Side-chain substitutions in a minibinder against a two component regulator propeller

The target was a two component regulator propeller from the Bacteroidota/Chlorobiota group.

Target sequence: MNELNMSKDKTNEMRNTIVAIAIALLTANALEAQNPQWKVYNTGNSGLPGDLVGSLAVDIDCDNKNIIWIGTGLKTPGITKFDGQNWTYFDSSFFGFSFSAVSISIDTKKNLWIGTNKGLLKFYNNIWTIFDTSNSDIPTNFALYLHITKGDTILIGSPAYGKWYFEFDGFSNWKIIDPKMFPS

Starting binder sequence: SKEKVEVTKGMIKSIKEQAKEVTKVAKQYIKDPKVSDPSRNPLKLILKQYLKKVKEDIKFLKEAIKKA

The predicted pose of the binder on its target:
Amino acid sequence: MNELNMSKDKTNEMRNTIVAIAIALLTANALEAQNPQWKVYNTGNSGLPGDLVGSLAVDIDCDNKNIIWIGTGLKTPGITKFDGQNWTYFDSSFFGFSFSAVSISIDTKKNLWIGTNKGLLKFYNNIWTIFDTSNSDIPTNFALYLHITKGDTILIGSPAYGKWYFEFDGFSNWKIIDPKMFPS
Amino acid sequence: SKEKVEVTKGMIKSIKEQAKEVTKVAKQYIKDPKVSDPSRNPLKLILKQYLKKVKEDIKFLKEAIKKA
């Protein structure tokens, strides 16, 4: 083997990888958000419109961009970021689990909070964190609807799933709202 | 309970405010000729599905208030 043959083999592997990624994007509804040029002929699939939830307008930085965050349901689980030009998709294999993203909100510290059926998901400074019943004192994994107060208290409600209402300070303190419903 | 009703009302308000802001930003991108070919930009479909979900969520939360 010589370096020229190895260089050509690497170039062909990269092209084949790019082609394989493009084919996969054409066959998956959530991947259309990563490459909008391919979405049209796959719209007969019911997965794309399913459990699409929320997003936000981000404050203008030095690039004057507004970010749209898109959460999707269990048919195409993941979080998509659109910055006005580029689509970035964080799928279930990236997270290691599937979830339905019911709500998305941003606090004053630029933390992105996502209410899901698998816990409360946080994104800050390129780090994703999940708060669930296995790793925190969150009362339930059904952290579905969010309301963030002006003081950055996260109010969480799951009216249909045991009617859980609770709050989170963004760090470690959880408090159940209306404790009469949870006699301890 | 009174506390649950007030929290749920806050959630409805937050959803409505977020829907306004998302719609504003999405429409700006949909109309901007620099963003891309509209036939290749899924943002119209995403916005349509989002607004449908917003209506369903508000209806659900209002029903939860009535049962509280």

None of these binders was made or assayed, and every structure and binding effect described is a prediction.

1. The substitutions E3W, Y29N and D57L were strongly disfavored by the calculation, and the starting design remained the parent. Binder Y29 had hydrogen-bonded to the backbone of target N66 and lain against I68, F82 and G84. Binder D57 had hydrogen-bonded to target Y145, while E3 rested on target I177. The variant could not be placed reliably, but asparagine probably could not cover the same surface as a ring, and a leucine side chain cannot accept a hydrogen bond.

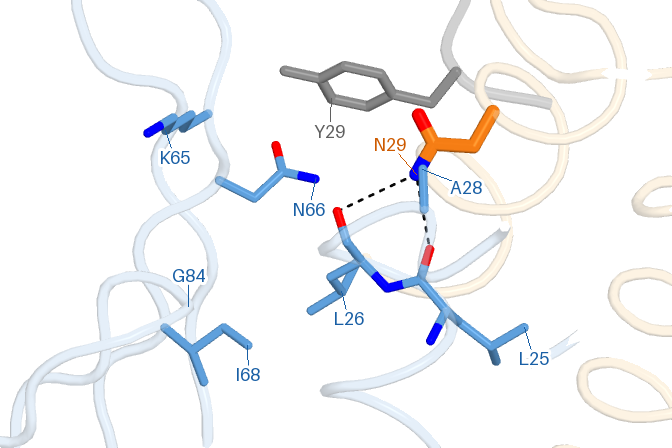
Y29N near target N66, I68 and G84, with the old side chain in gray, the new one in orange and target residues in blue. The close-ups each come from a single predicted structure, whose polar contacts are dashed; the discussion ignores those that don't recur across predictions.

2. V25A, R40Q and N41L were predicted to destabilize the complex. On binder helix 1, V25 had touched target N66 and I68; in a shifted pose, alanine met V58 and N66 but no longer reached I68. Binder positions 40 and 41 made no lasting contact before or after, so the smaller nonpolar side chain at 25 was a plausible, though unisolated, cause.

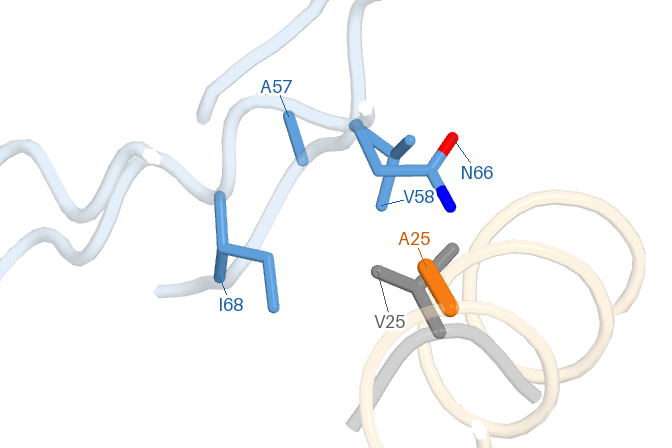
V25A beside target V58, N66 and I68.

3. Together, M11K, Q49A and L61E were expected to reduce affinity sharply. Binder M11 had lain against target Y145 and I156, and binder L61 against the same tyrosine, whereas Q49 only grazed target L52. No dependable pose emerged. Placing charges on this largely nonpolar patch probably carried a high cost in desolvation.

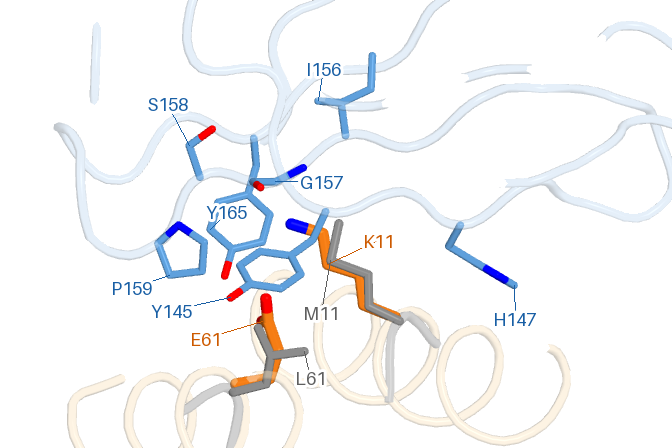
M11K and L61E, laid onto the parent's pose, near target Y145, I156 and P159.

4. The calculation disfavored V7A, Q28L and L45G. Binder V7 had contacted target L155 and Y165, and alanine held neither as the pose shifted. Binder Q28 had only brushed target N66, and neither L28 nor G45 engaged the target. The lost hydrophobic contact may have been compounded by glycine, which tends to loosen a helix.

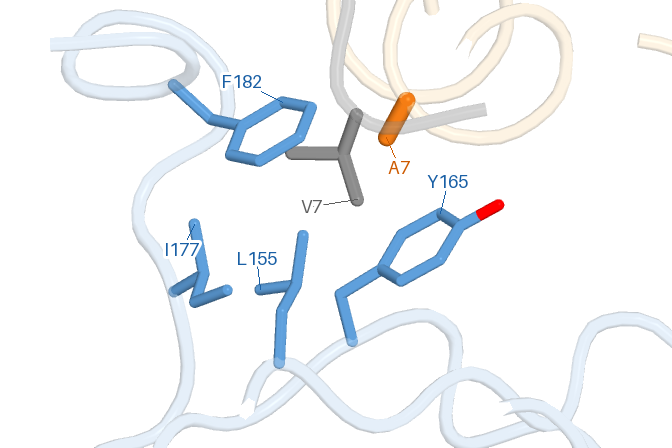
V7A beside target L155 and Y165.

5. Q18Y, A26R and D57P were predicted to destabilize the complex severely. Binder Q18 had hydrogen-bonded to the backbone of target I104, D57 had bonded to target Y145, and A26 had just reached target I68. With no trustworthy pose, the cause remained open: both polar partners were replaced, arginine added bulk, and proline could have distorted helix 2.

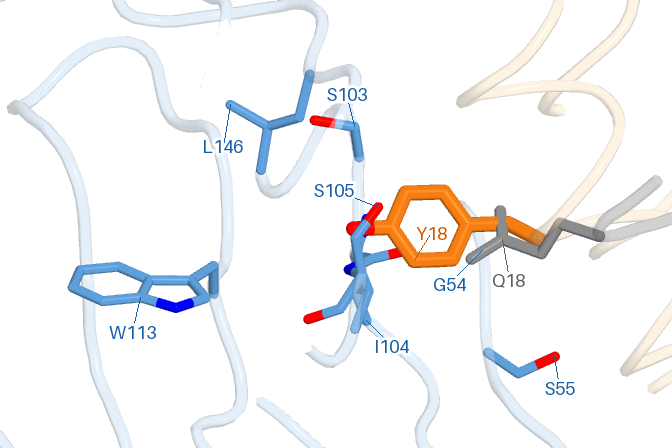
Q18Y, laid onto the parent's pose, near target S103, I104 and S105.

6. M11F, A26V and K34N were favored by the calculation, and the variant became the parent. Where methionine had touched target Y145 and I156, binder F11 also reached L146, H147, L155, G157 and Y165. A broad, rigid ring seemed to fill this pocket among the target's strands better than a flexible chain. Binder V26 barely met target I68, and N34 had no lasting contact. The pose shifted, bringing binder I15 onto target Y145. F11 was the likeliest contributor, although it was not tested alone.

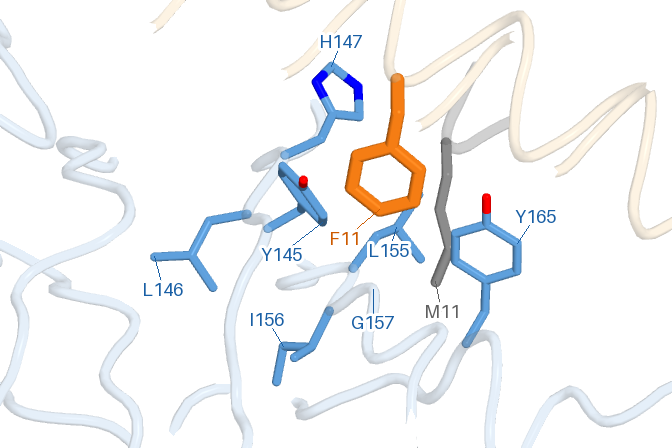
M11F among target Y145, H147, L155, I156 and Y165.

7. A large reduction in affinity was expected from I15V, Q18V and K53E. In the parent, I15 touched target Y145, Q18 hydrogen-bonded to the target backbone at L56 and I104, and K53 lay against target G54. The variant's placement was uncertain. Valine could not reproduce the glutamine's hydrogen bonds, but the shortening at 15 or the charge reversal at 53 may also have mattered.

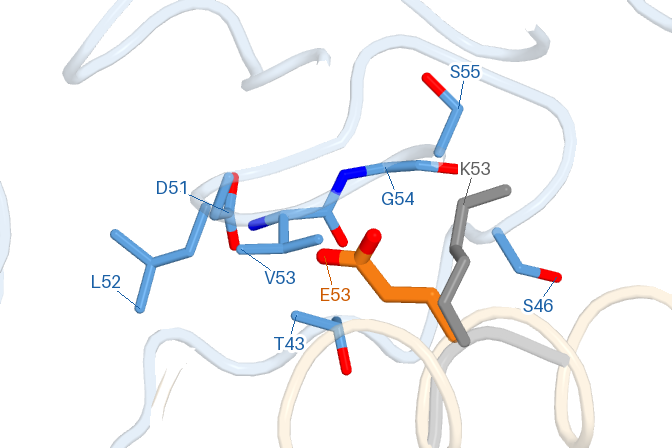
K53E, laid onto the parent's pose, near target D51, V53 and G54.

8. The round combining F11Y, V22F and D57H was heavily disfavored by the calculation. Binder F11 had occupied its pocket, V22 had fitted against target L56, A57 and V58, and D57 had hydrogen-bonded to target Y145. All three side chains grew, which suggested crowding, but no reliable structure showed which was responsible.

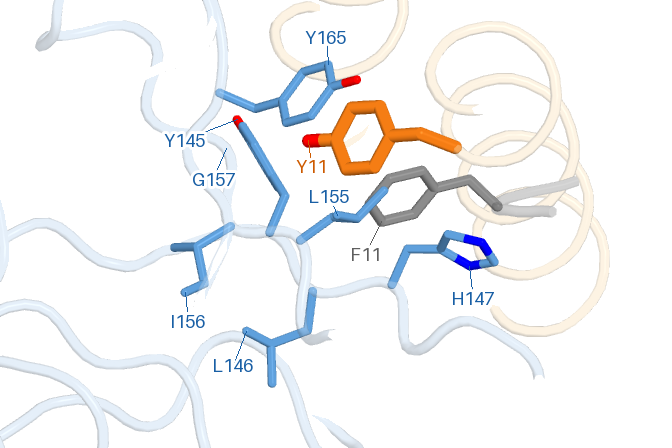
F11Y among target Y145, I156, G157 and Y165.

9. K4Q, P38K, L45Q and K67N were predicted to stabilize the complex and were carried forward. Binder K4 had rested on target W164, whereas glutamine lay against Y165 and hydrogen-bonded to D178, its amide apparently suiting a site with both aromatic and acidic groups. In the shifted pose, the backbone of binder G10 also bonded to target H147. The other new side chains, all on helix 2, made no steady contact, so any contribution from them was presumably indirect.

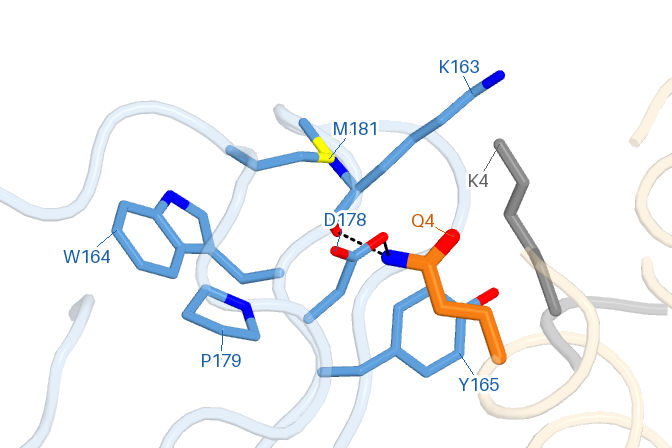
K4Q beside target W164, Y165 and D178.

10. With T8D, F11L and K52G, expected affinity fell steeply. The binder adopted a different pose, in which position 8 lost its hydrogen bond to target Y165 and L11 lay outside the pocket, against target G54. Binder position 52 had no steady contact in either design. Changing two neighboring anchors on helix 1 probably left too little to hold the original orientation.

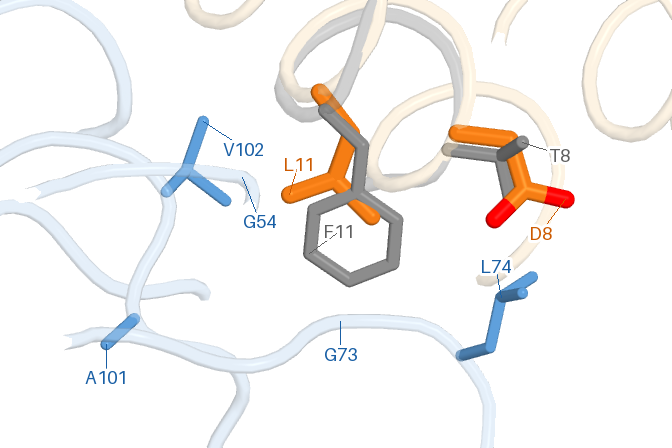
F11L and T8D, with the parent laid onto the new pose, near target G54, L74 and V102.

11. Y29F, K38L, L61E and A64P were predicted to be strongly destabilizing. Phenylalanine lacked the hydroxyl through which binder Y29 had bonded to the backbone of target N66. Glutamate put a charge where binder L61 had met target Y145, and proline entered helix 2 near target P159; binder K38 had had no steady partner. Without a credible pose, these effects could not be separated.

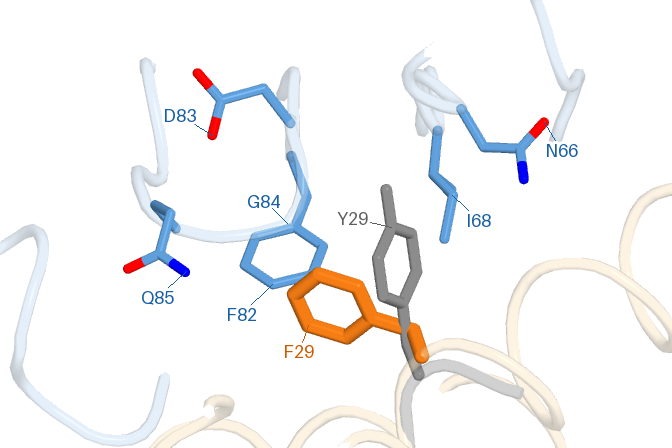
Y29F, laid onto the parent's pose, near target N66, I68, F82 and G84.

12. The calculation strongly disfavored F11N, Y50Q, E56M and F60L. The binder lost aromatic rings from the pocket (F11), from target S55 and L56 (Y50), and from target Y145, P159 and A160 (F60), while E56 had made no lasting contact. The variant found no convincing pose, plausibly because so much packing surface disappeared at once.

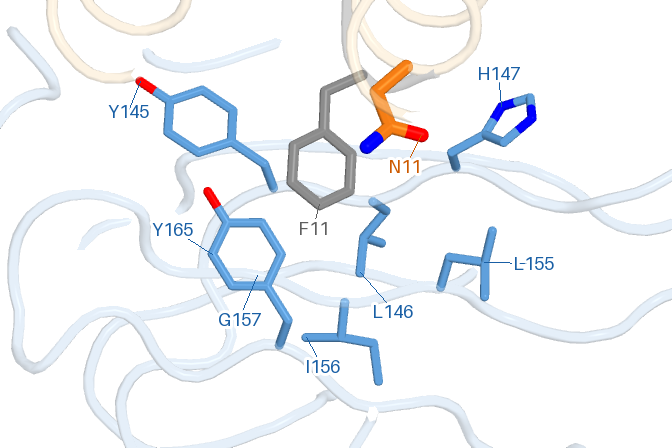
F11N, laid onto the parent's pose, among target Y145, H147, L155 and Y165.

13. Q4M, F11N and E56A were expected to reduce affinity. Within the pocket, binder N11 retained only target Y145, as might be anticipated for a small polar group. Binder M4 touched target Y165 and M181 but gave up the hydrogen bond to D178, and position 56 stayed unengaged. The shifted pose added hydrogen bonds from binder S1 to target D178 and from binder K53 to the backbone of target V102, apparently without making up the loss.

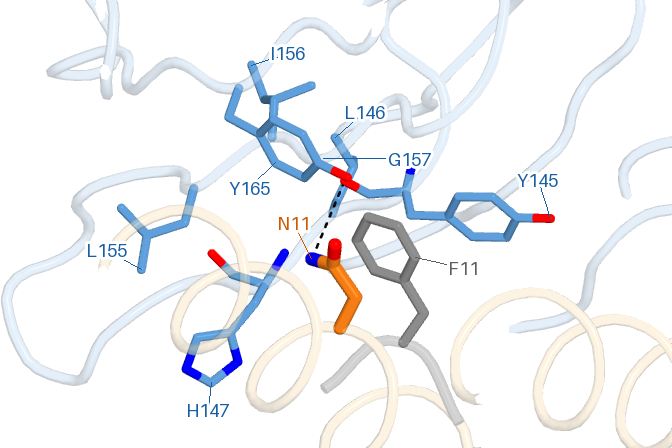
F11N among target Y145, L146, I156 and Y165.

14. For G10N, S14M, Y50S and E56R, the prediction was a much less stable complex. Target H147 had hydrogen-bonded both to the backbone of binder G10 and to binder S14. Larger residues may have prevented this close approach, while serine at binder position 50 removed a ring from target S55 and L56. No pose was firm enough to confirm either explanation.

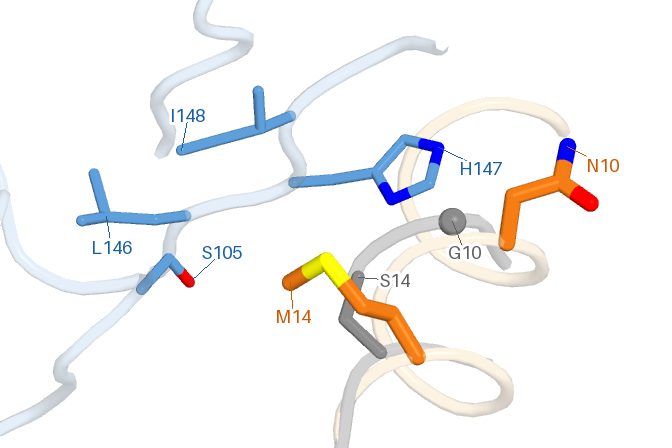
S14M and G10N, laid onto the parent's pose, near target S105, H147 and I148.

15. I46Y, Q49F and K53Q were disfavored by the calculation. Binder Y46 kept target I70 and W87 and exchanged L56 for L48, P49 and V53. Binder F49 touched target G50 as well as V53, and Q53 stayed on target G54. Although binder G10 lost its hydrogen bond to target H147, the broader contacts at the substituted sites did not explain the result.

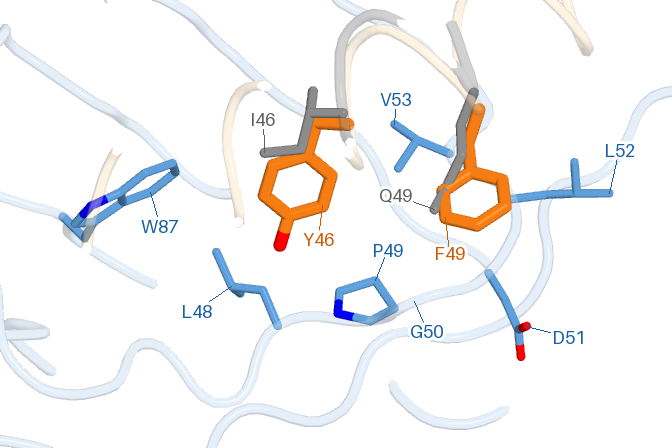
I46Y and Q49F near target L48, P49, G50, V53 and W87.

16. Reduced affinity was predicted for Q4L, V25A and Y29I. Binder I29 still touched target N66 and I68 but lost F82, G84 and the backbone hydrogen bond. Binder A25 kept only target V58, and L4 lay on target Y165 and M181 without bonding to D178. As the pose shifted, binder V35 and S36 took up contacts with target F82 and G84, respectively, which seemed insufficient compensation.

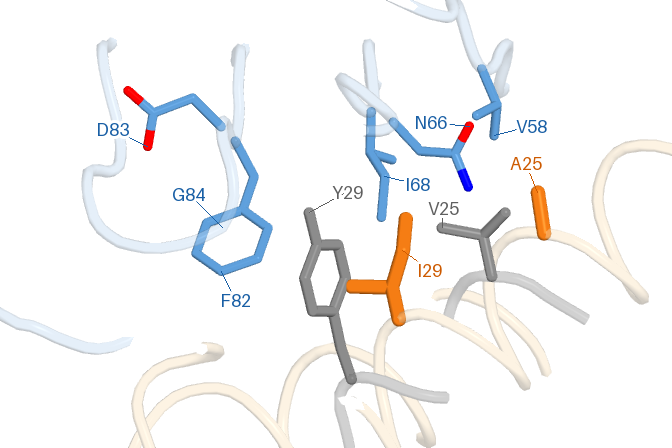
Y29I and V25A near target V58, N66, I68 and F82.

17. E3K, E21K and A64V were expected to enhance affinity, and this variant became the parent. Marginal contacts became firmer ones, with binder K3 against target I177 and binder V64 against target P159. Binder K21 lost the glutamate's faint contact with target V58. Hydrogen bonds also formed from binder S1 to target D178 and from binder Q4 to the backbone of target I177. Added nonpolar contact and less repulsion near the acidic D178 were both plausible reasons.

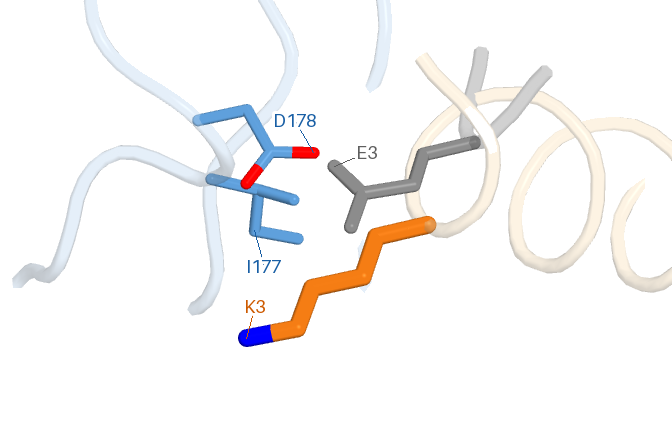
E3K beside target I177 and D178.

18. Q4M, F11Y, Q18D and V22A were predicted to destabilize the complex, and the parent was retained. Binder Y11 stayed in the pocket and hydrogen-bonded to the target backbone at I156 and G157, so the site could accommodate tyrosine. However, the shorter binder D18 lost the bond to target I104, M4 lost the bond to target I177, and A22 only skimmed target L56 and V58. These losses may have outweighed anything the hydroxyl offered.

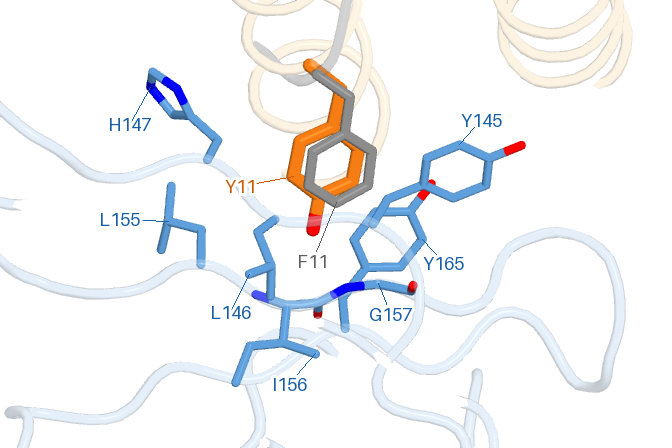
F11Y among target Y145, H147, I156 and G157.

The best design came from round 17 and was strongly favored by the calculation over the start. It carried M11F, A26V and K34N from round 6; K4Q, P38K, L45Q and K67N from round 9; and E3K, E21K and A64V from round 17.

Final binder sequence: SKKQVEVTKGFIKSIKEQAKKVTKVVKQYIKDPNVSDKSRNPLKQILKQYLKKVKEDIKFLKEVIKNA

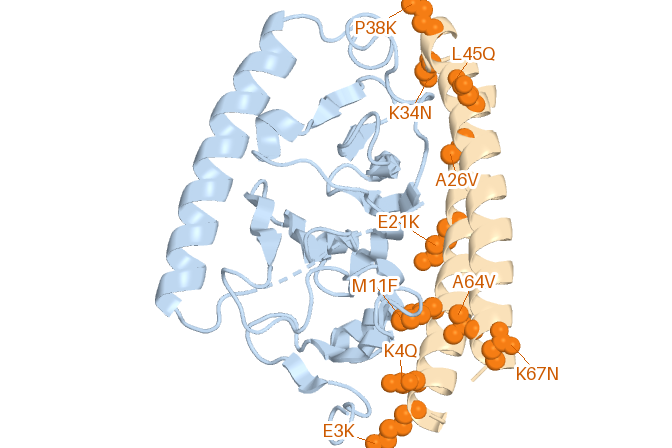
The final complex, with the target in pale blue, the binder in pale orange and side chains that differ from the start as orange spheres.

On binder helix 1, the predictions favored phenylalanine at 11, in the pocket lined by target Y145, H147, L155 and Y165, and tyrosine at 29, covering target I68 and F82 while bonding to the N66 backbone. Valines at binder positions 7, 22 and 25 supplied further nonpolar contact. The preferred polar pairings joined binder Q4 to the target's I177–D178 loop, T8 to target Y165, the small G10 and S14 to target H147, and Q18 to the backbone of target I104. Lysine at binder position 3 lay along target I177.

On helix 2, the favored designs placed P42, L43 and I46 against target W87, and Y50 against target L56. They surrounded target Y145 and P159 with nonpolar binder F60, L61 and V64, and kept binder D57 as a hydrogen-bond partner for that tyrosine.

The predictions went against variants that put charged or small polar groups on these nonpolar patches, trimmed the contacting valines to alanine, replaced binder Q18, Y29 or D57, or introduced glycine or proline into helix 2. Because substitutions always came in groups, each preference for a single position remained an inference.